# Swaps in a minibinder against a CENP-V/GFA domain-containing protein

The target is a CENP-V/GFA domain-containing protein from Gammaproteobacteria.

Target sequence: MKGSCNCKSISFSASQQIKAFVNCHCNLCRKMNGSSFSTYVVVPENEFSITGQSLSSFKVSEHATKHFCTRCGTPIFNTNPKLAGLIIIHLGAIDSNLEINPAVNIFCESQLEWVDKISGLKCFEQGLA

Starting binder, the first template: QTEYERTLKRLDKAVDDYHDFVDNDPNAESPAGKARAAAMIIRVIILSIMQDMLEIEIRRRQQ

Predicted starting complex, target first:
């Protein structure tokens, strides 16, 4: 698979052999990513390559690190030395079509009540209609 | 602290179990083995997030 930040100054390639595909509803993920929940695609580190001089990082905790573009702010992936050999990619940074869907929701005790009703909301094809 | 240390031990064990399974189990590459490995990774991710949240809360209270 391939991906990029919004401004395209960062690009990456990764394995199509996805090790895990999850939605995380925890409060930390909601705050750190500014979203209702975060969707992660987990791939082997030895099959992940990334280029771009605007790539930077922020330590969320002693071990957890977020990697993002400093030019446009796009979050790209997360790493943790205790998760050796794995890269945790933000779905939003992936440009390729994936043949599979998320397998699980985690931290559902923090899931927003309306999230499971999204498909029942009115849908505008192009914004207002 | 005690919950933090307990969560860290659970995380370390979950990581060890994952690597042991994928490195040593003869069925790890089968469809069933890959599904089990994915479940183990999900458990590792859950525990790592729990550790992060506990660590951030501890730092916040020490300010």
């Amino acid at each position: 698979m391939k991906g990029s930040c919004n401004c395209k100054s960062i690009s990456f390639s990764a394995s199509q052999q996805i090790k895990a595909f999850v939605n995380c509803h925890c409060n930390l993920c909601r705050k750190m990513n500014g979203s209702s929940f975060s969707t992660y695609v987990v791939v082997p580190e030895n099959e992940f390559s990334i280029t771009g001089q605007s790539l930077s990082s922020f330590k969320v905790s002693e071990h957890a690190t977020k990697h993002f573009c400093t030019r446009c702010g796009t979050p790209i992936f997360n790493t943790n030395p205790k998760l050796a050999g794995l890269i945790i990619i933000h779905l939003g940074a992936i440009d390729s079509n994936l043949e599979i869907n998320p397998a699980v929701n985690i931290f559902c005790e923090s899931q927003l009540e309306w999230v499971d009703k999204i498909s029942g909301l009115k849908c505008f094809e192009q914004g207002l209609a | 602290q005690t919950e933090y240390e307990r969560t860290l031990k659970r995380l370390d064990k979950a990581v060890d179990d994952y690597h042991d399974f994928v490195d040593n189990d003869p069925n790890a590459e089968s469809p069933a083995g890959k599904a089990r490995a994915a479940a183990m990774i999900i458990r590792v991710i859950i525990l790592s997030i729990m550790q992060d949240m506990l660590e951030i809360e501890i730092r916040r209270r020490q300010q």

Every structure and outcome here reflects how a prediction model sees the interface, and none is a lab measurement.

## Round 1

Ile41→Val and Asp52→Glu, both in the binder's helix 2, are predicted to be tolerated. The shorter valine keeps target Lys19 but trades Leu86 for Ala20. Glutamate gives up the hydrogen bond to target Ser61 and rests against Ala64. New contacts elsewhere may offset these losses, and the template stays.

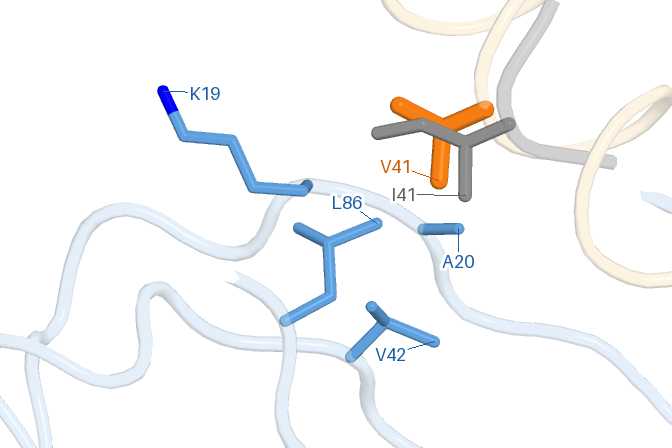
Ile41→Val, with the old side chain gray, the new one orange, and target Lys19, Ala20, Val42 and Leu86 blue. These views use one predicted model apiece and draw its polar contacts as dashes; the text follows the consensus of the predictions, so the two can differ.

## Round 2

With Lys34→Tyr and Val44→Tyr in helix 2, computed binding goes down sharply. Position 34 loses only a glancing contact with target Gln17. Tyr44 keeps valine's partner, target Leu83, and adds Leu86. The ring may be too bulky here, but the contacts alone don't explain the drop.

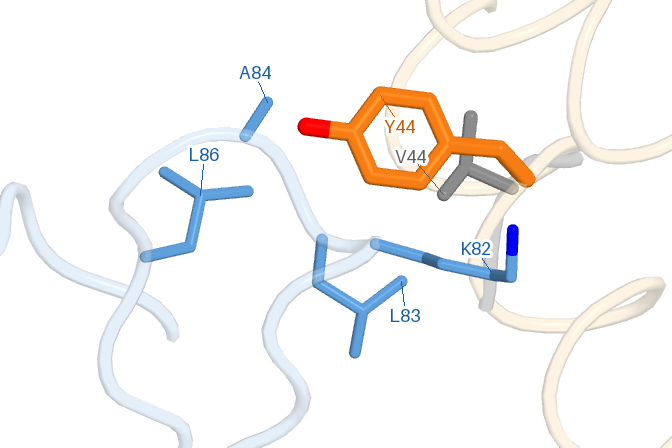
Val44→Tyr beside target Lys82, Leu83, Ala84 and Leu86.

## Round 3

Asp52→Ile and Ile56→Val in helix 2 rank about level with the template, which is kept. Ile52 cannot hydrogen-bond to target Ser61 and instead meets Leu28 and Ala64, while the smaller Val56 only grazes target Leu28. One hydrophobic contact may be standing in for another.

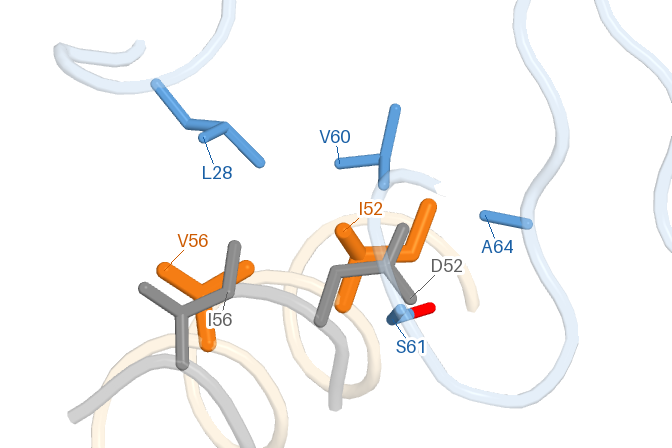
Asp52→Ile and Ile56→Val near target Leu28, Val60, Ser61 and Ala64.

## Round 4

Leu8→Pro and Tyr18→Thr in helix 1 are expected to hurt. Leu8's contact with target Lys82 disappears, as does Tyr18's light touch on target Leu86. Proline lacks the backbone NH that a helix needs, so distortion is plausible, though neither swap is tested alone.

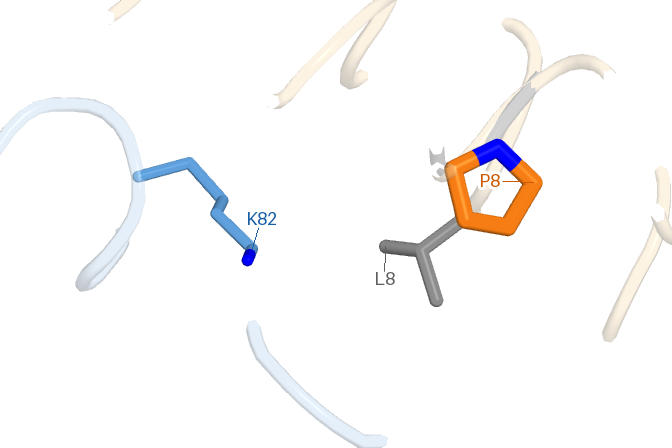
Leu8→Pro next to target Lys82.

## Round 5

Met50→Leu and Glu55→His in helix 2 leave computed binding about the same. Leucine takes over methionine's nonpolar contact with target Phe107. Histidine stays against target Glu62, removing a close pair of negative charges but also a hydrogen bond to that residue's backbone. The effects may cancel.

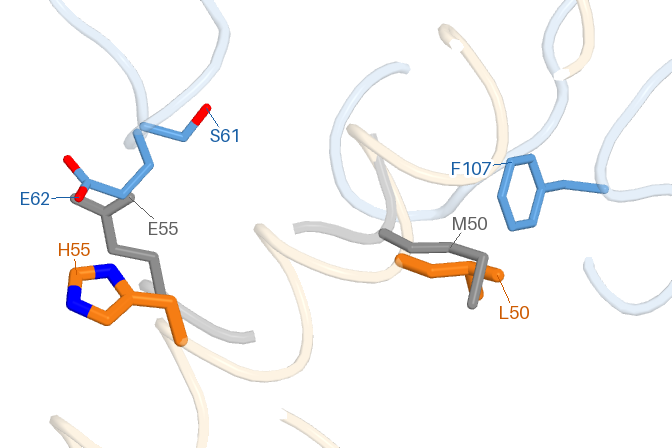
Glu55→His and Met50→Leu with target Ser61, Glu62 and Phe107.

## Round 6

Ile45→Ser and Met53→Leu in helix 2 are predicted to be severely damaging. In the template, Ile45 skims target Val42 and Ile106, and Met53 lies against target Cys26, Leu28 and Phe107. The variant cannot be placed reliably, so its contacts are unknown. A small polar serine facing hydrophobic surface is one possible cause.

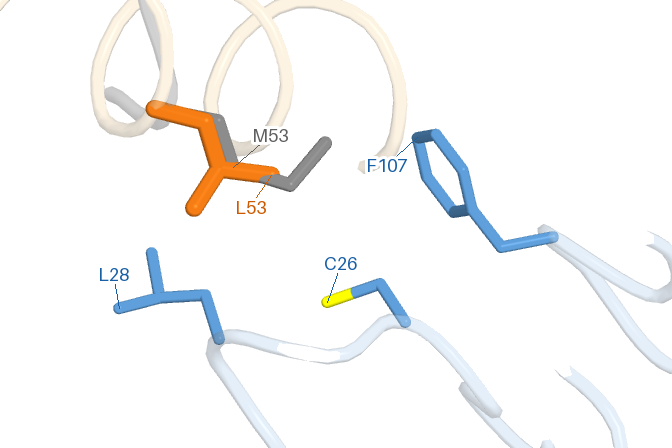
Met53→Leu laid onto the template's pose, by target Cys26, Leu28 and Phe107.

## Round 7

Asp12→Gln in helix 1 and Ile45→Trp in helix 2 make little difference to the ranking. Where isoleucine hardly reached the target, tryptophan spreads across its Val22, Tyr40, Val42, Leu83 and Ile88. Neutral Gln12, however, forfeits the salt bridge to target Lys82, which could mask a gain.

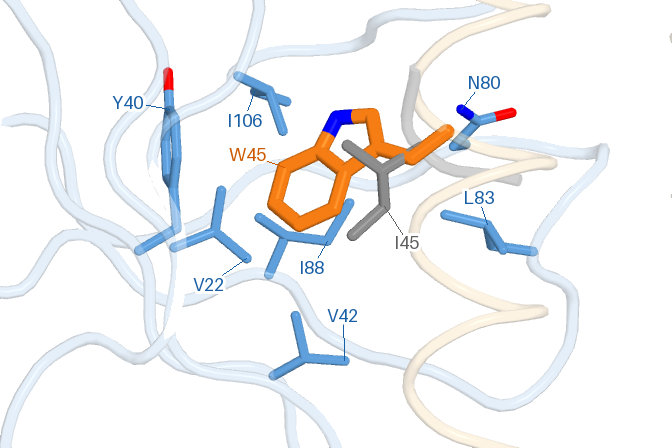
Ile45→Trp among target Val22, Tyr40, Val42, Leu83 and Ile88.

## Round 8

Glu55→Tyr and Arg59→Asp, late in helix 2, are predicted to be tolerated. Tyrosine still leans on target Glu62, without the backbone hydrogen bond, and Asp59 loses arginine's salt bridge to the same residue. That bridge seems dispensable, at least when position 55 also sheds its negative charge.

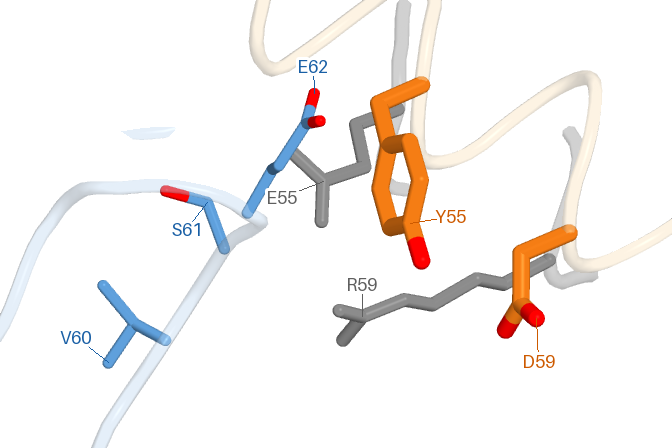
Glu55→Tyr and Arg59→Asp alongside target Val60, Ser61 and Glu62.

## Round 9

The helix 2 pair Ile49→Met and Asp52→Pro ranks far worse. Methionine keeps target Phe107 but shifts from Cys26 to Leu28. Proline touches target Leu28 and Ser61 without aspartate's hydrogen bond. Rounds 1 and 3 lose that bond harmlessly, so a strained helix or the change at 49 is a likelier cause.

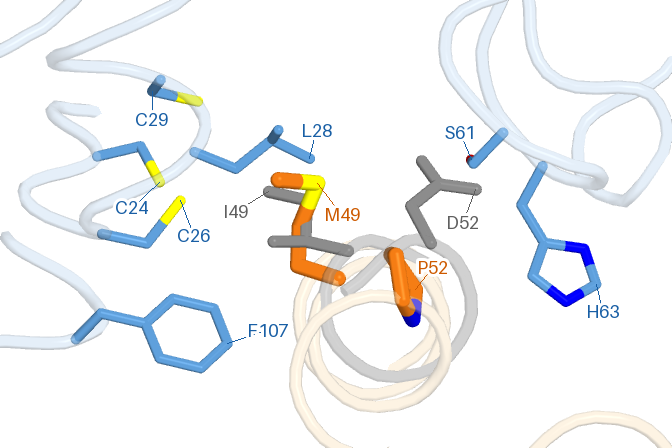
Ile49→Met and Asp52→Pro facing target Cys26, Leu28, Ser61 and Phe107.

## Round 10

Computed binding holds steady with Asp12→Asn in helix 1 and Met50→Gly in helix 2. The salt bridge to target Lys82 becomes a hydrogen bond, and glycine retains little of methionine's contact with target Phe107. Neither original side chain looks essential. The starting binder remains the template.

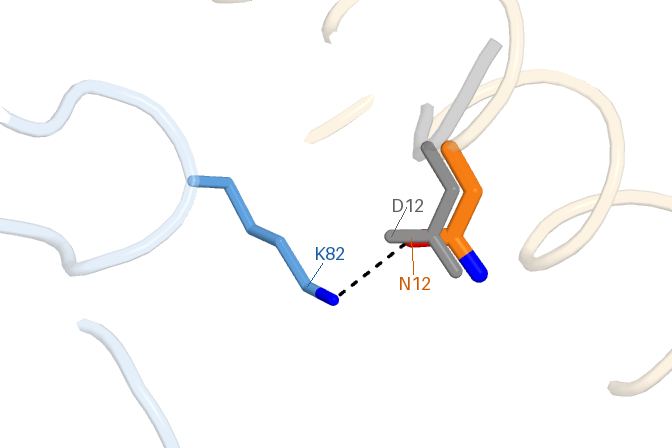
Asp12→Asn opposite target Lys82.

## Round 11

Ile45→Met and Ile46→Thr in helix 2 are predicted to be advantageous, and this variant becomes the template. The longer, flexible methionine reaches target Val22, whereas isoleucine only brushed Val42 and Ile106. Threonine keeps target Phe107 but releases Ile106. Binder Ser48 also gains a hydrogen bond to target Asn80. Better reach at 45 may contribute, but the credit belongs to the pair.

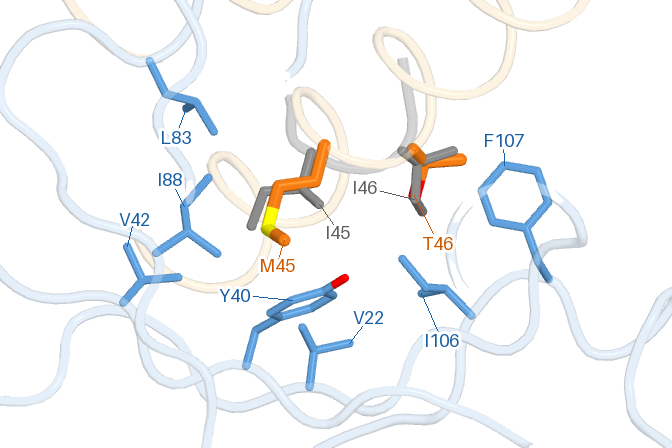
Ile45→Met and Ile46→Thr with target Val22, Val42, Ile106 and Phe107.

## Round 12

Leu11→Ile in helix 1 and Val44→Ser in helix 2 rank worse than the new template. Isoleucine holds target Lys82 but loses His63. Valine sat against target Lys82 and Leu83, whereas serine scarcely reaches Leu83. Both swaps thin the nonpolar cover over these target loops, which probably explains the decline.

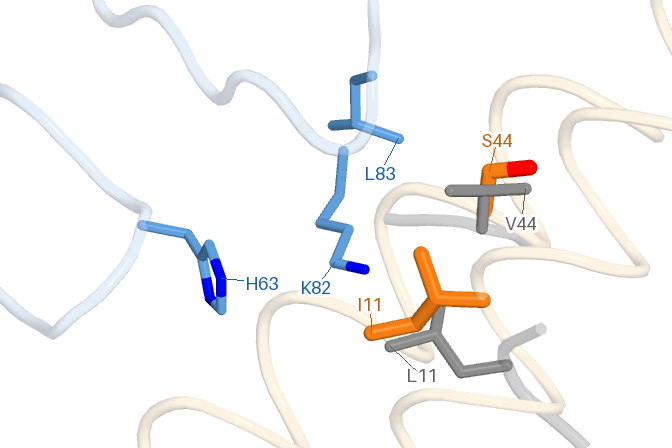
Leu11→Ile and Val44→Ser near target His63, Lys82 and Leu83.

## Round 13

Ile42→Met and Met45→Leu in helix 2 are expected to hurt badly. Position 42 keeps target Val104 and moves from Ala20 to Val22, while position 45 leaves target Val22 for Ile88. All these side chains are hydrophobic, which suggests that shape matters on this patch too.

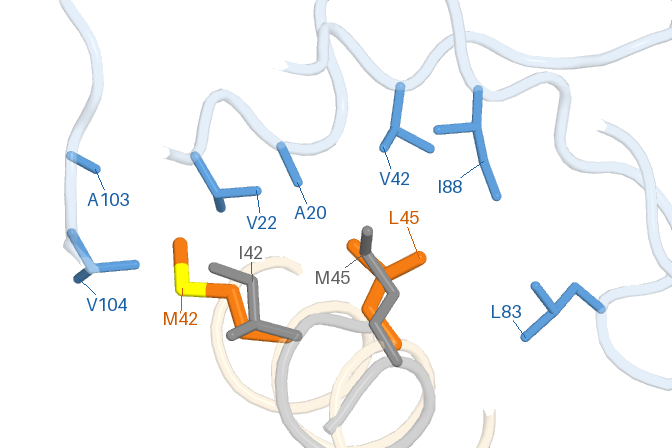
Ile42→Met and Met45→Leu by target Ala20, Val22, Ile88 and Val104.

## Round 14

With Val15→Ala in helix 1 and Gln51→Ile in helix 2, computed binding goes up, and both swaps enter the template. Each position keeps its target partner, Lys82 for 15 and His63 for 51. Binder Tyr18 and His19 now meet target Leu83, and His19 hydrogen-bonds to the backbone of target Lys82. The smaller alanine may let helix 1 settle closer, though its effect isn't isolated.

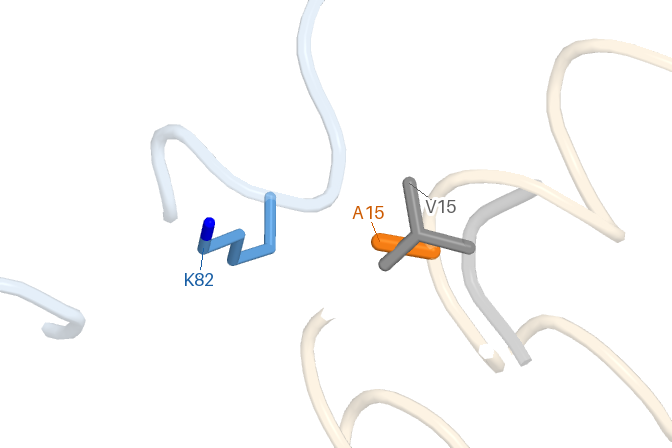
Val15→Ala beside target Lys82.

## Round 15

Ile41→Tyr and Asp52→Asn in helix 2 are predicted to be strongly damaging. Tyrosine loses target Lys19 but keeps isoleucine's other partners. Asparagine preserves the hydrogen bond to target Ser61 and trades Leu28 for His63. Binder Tyr18 and His19 lose target Leu83 and Ala84, respectively, so the large ring may be nudging helix 1 away.

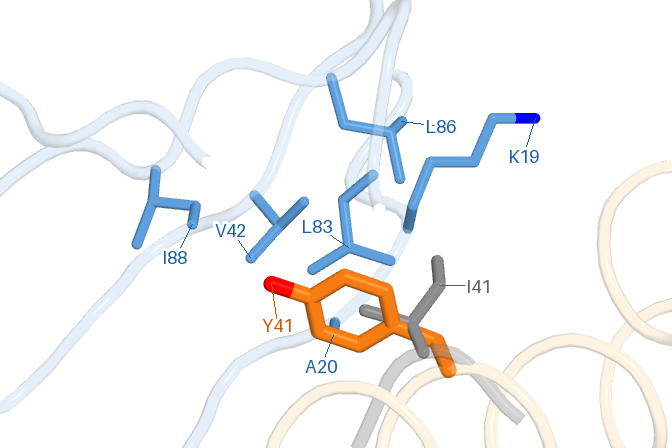
Ile41→Tyr among target Lys19, Ala20, Val42, Leu83 and Leu86.

## Round 16

Glu29→Tyr in the binder's loop and Asp52→Ile in helix 2 rank about the same as the template, which stays. Either residue at 29 only grazes target Lys19. Ile52 exchanges the hydrogen bond for a snug fit against target Leu28, Ser61 and His63, apparently an even trade.

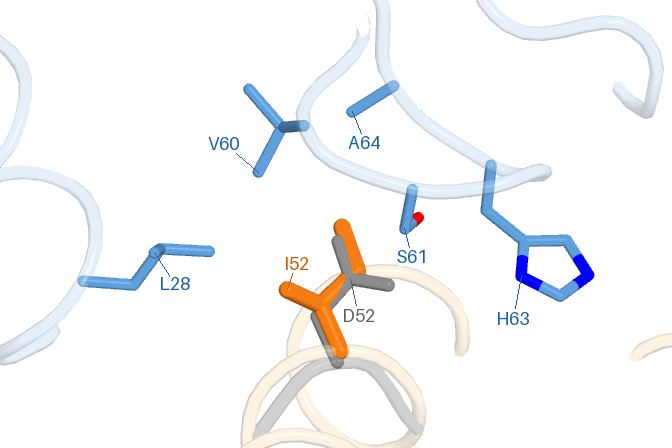
Asp52→Ile facing target Leu28, Ser61 and His63.

## Round 17

Ile51→Ala and Asp52→Ser in helix 2 are expected to help, and both are carried forward. Alanine still touches target His63, and serine keeps the hydrogen bond to target Ser61 while leaving Leu28. Binder Met53 picks up that leucine, and binder Tyr4 hydrogen-bonds to target His63. Smaller side chains may allow a closer fit here.

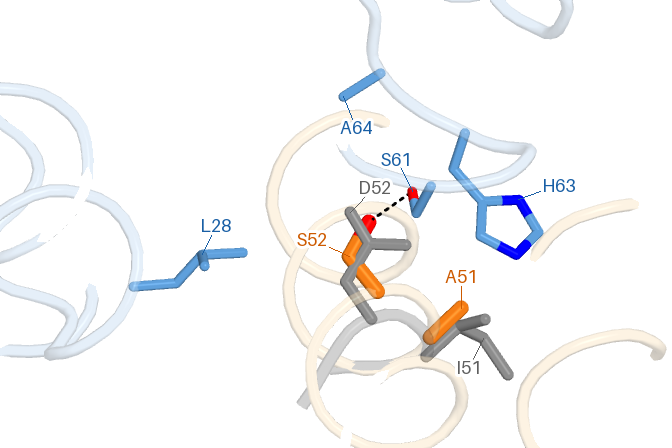
Asp52→Ser and Ile51→Ala with target Leu28, Ser61, His63 and Ala64.

## Round 18

Asp23→Glu in helix 1 and Met53→Lys in helix 2 are predicted to be tolerated, leaving the template unchanged. Position 23 has no lasting target contact either way. Lysine rests on target Leu28 as methionine did, presumably through the nonpolar stretch of its side chain.

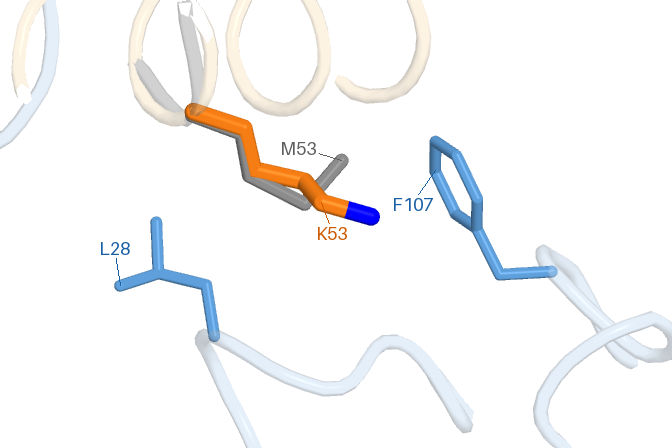
Met53→Lys near target Leu28 and Phe107.

## The best design and what this target wants

The round 17 variant is the best overall, ranking far better than the start with a confidently predicted interface. It carries Val15→Ala, Ile45→Met, Ile46→Thr, Gln51→Ala and Asp52→Ser.

Final sequence: QTEYERTLKRLDKAADDYHDFVDNDPNAESPAGKARAAAMIIRVMTLSIMASMLEIEIRRRQQ

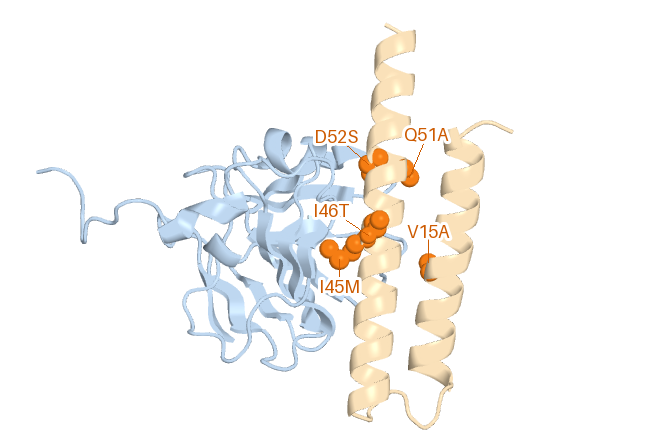
The final complex, with the target pale blue, the binder pale orange and side chains that differ from the start as orange spheres.

The predictions favor a hydrophobic face on helix 2. Binder Ile41, Ile42 and Met45 cover the target's strands around Ala20, Val22, Tyr40, Val42 and Val104. Binder Val44 meets target Lys82 and Leu83, and binder Ile49 meets target Cys26 and Phe107.

Around that core, they favor small residues: alanine at 15 and 51, and serine at 52 to hydrogen-bond with target Ser61. Binder Leu11, Tyr18 and His19 supply larger side chains against the target's Lys82 loop. Binder positions 12, 50, 55 and 59 appear more forgiving.

Swaps always come in pairs, so blame is tentative, but the predictions argue against proline within either helix, tyrosine at 41 or 44, serine at 44 or 45, and Met42 combined with Leu45.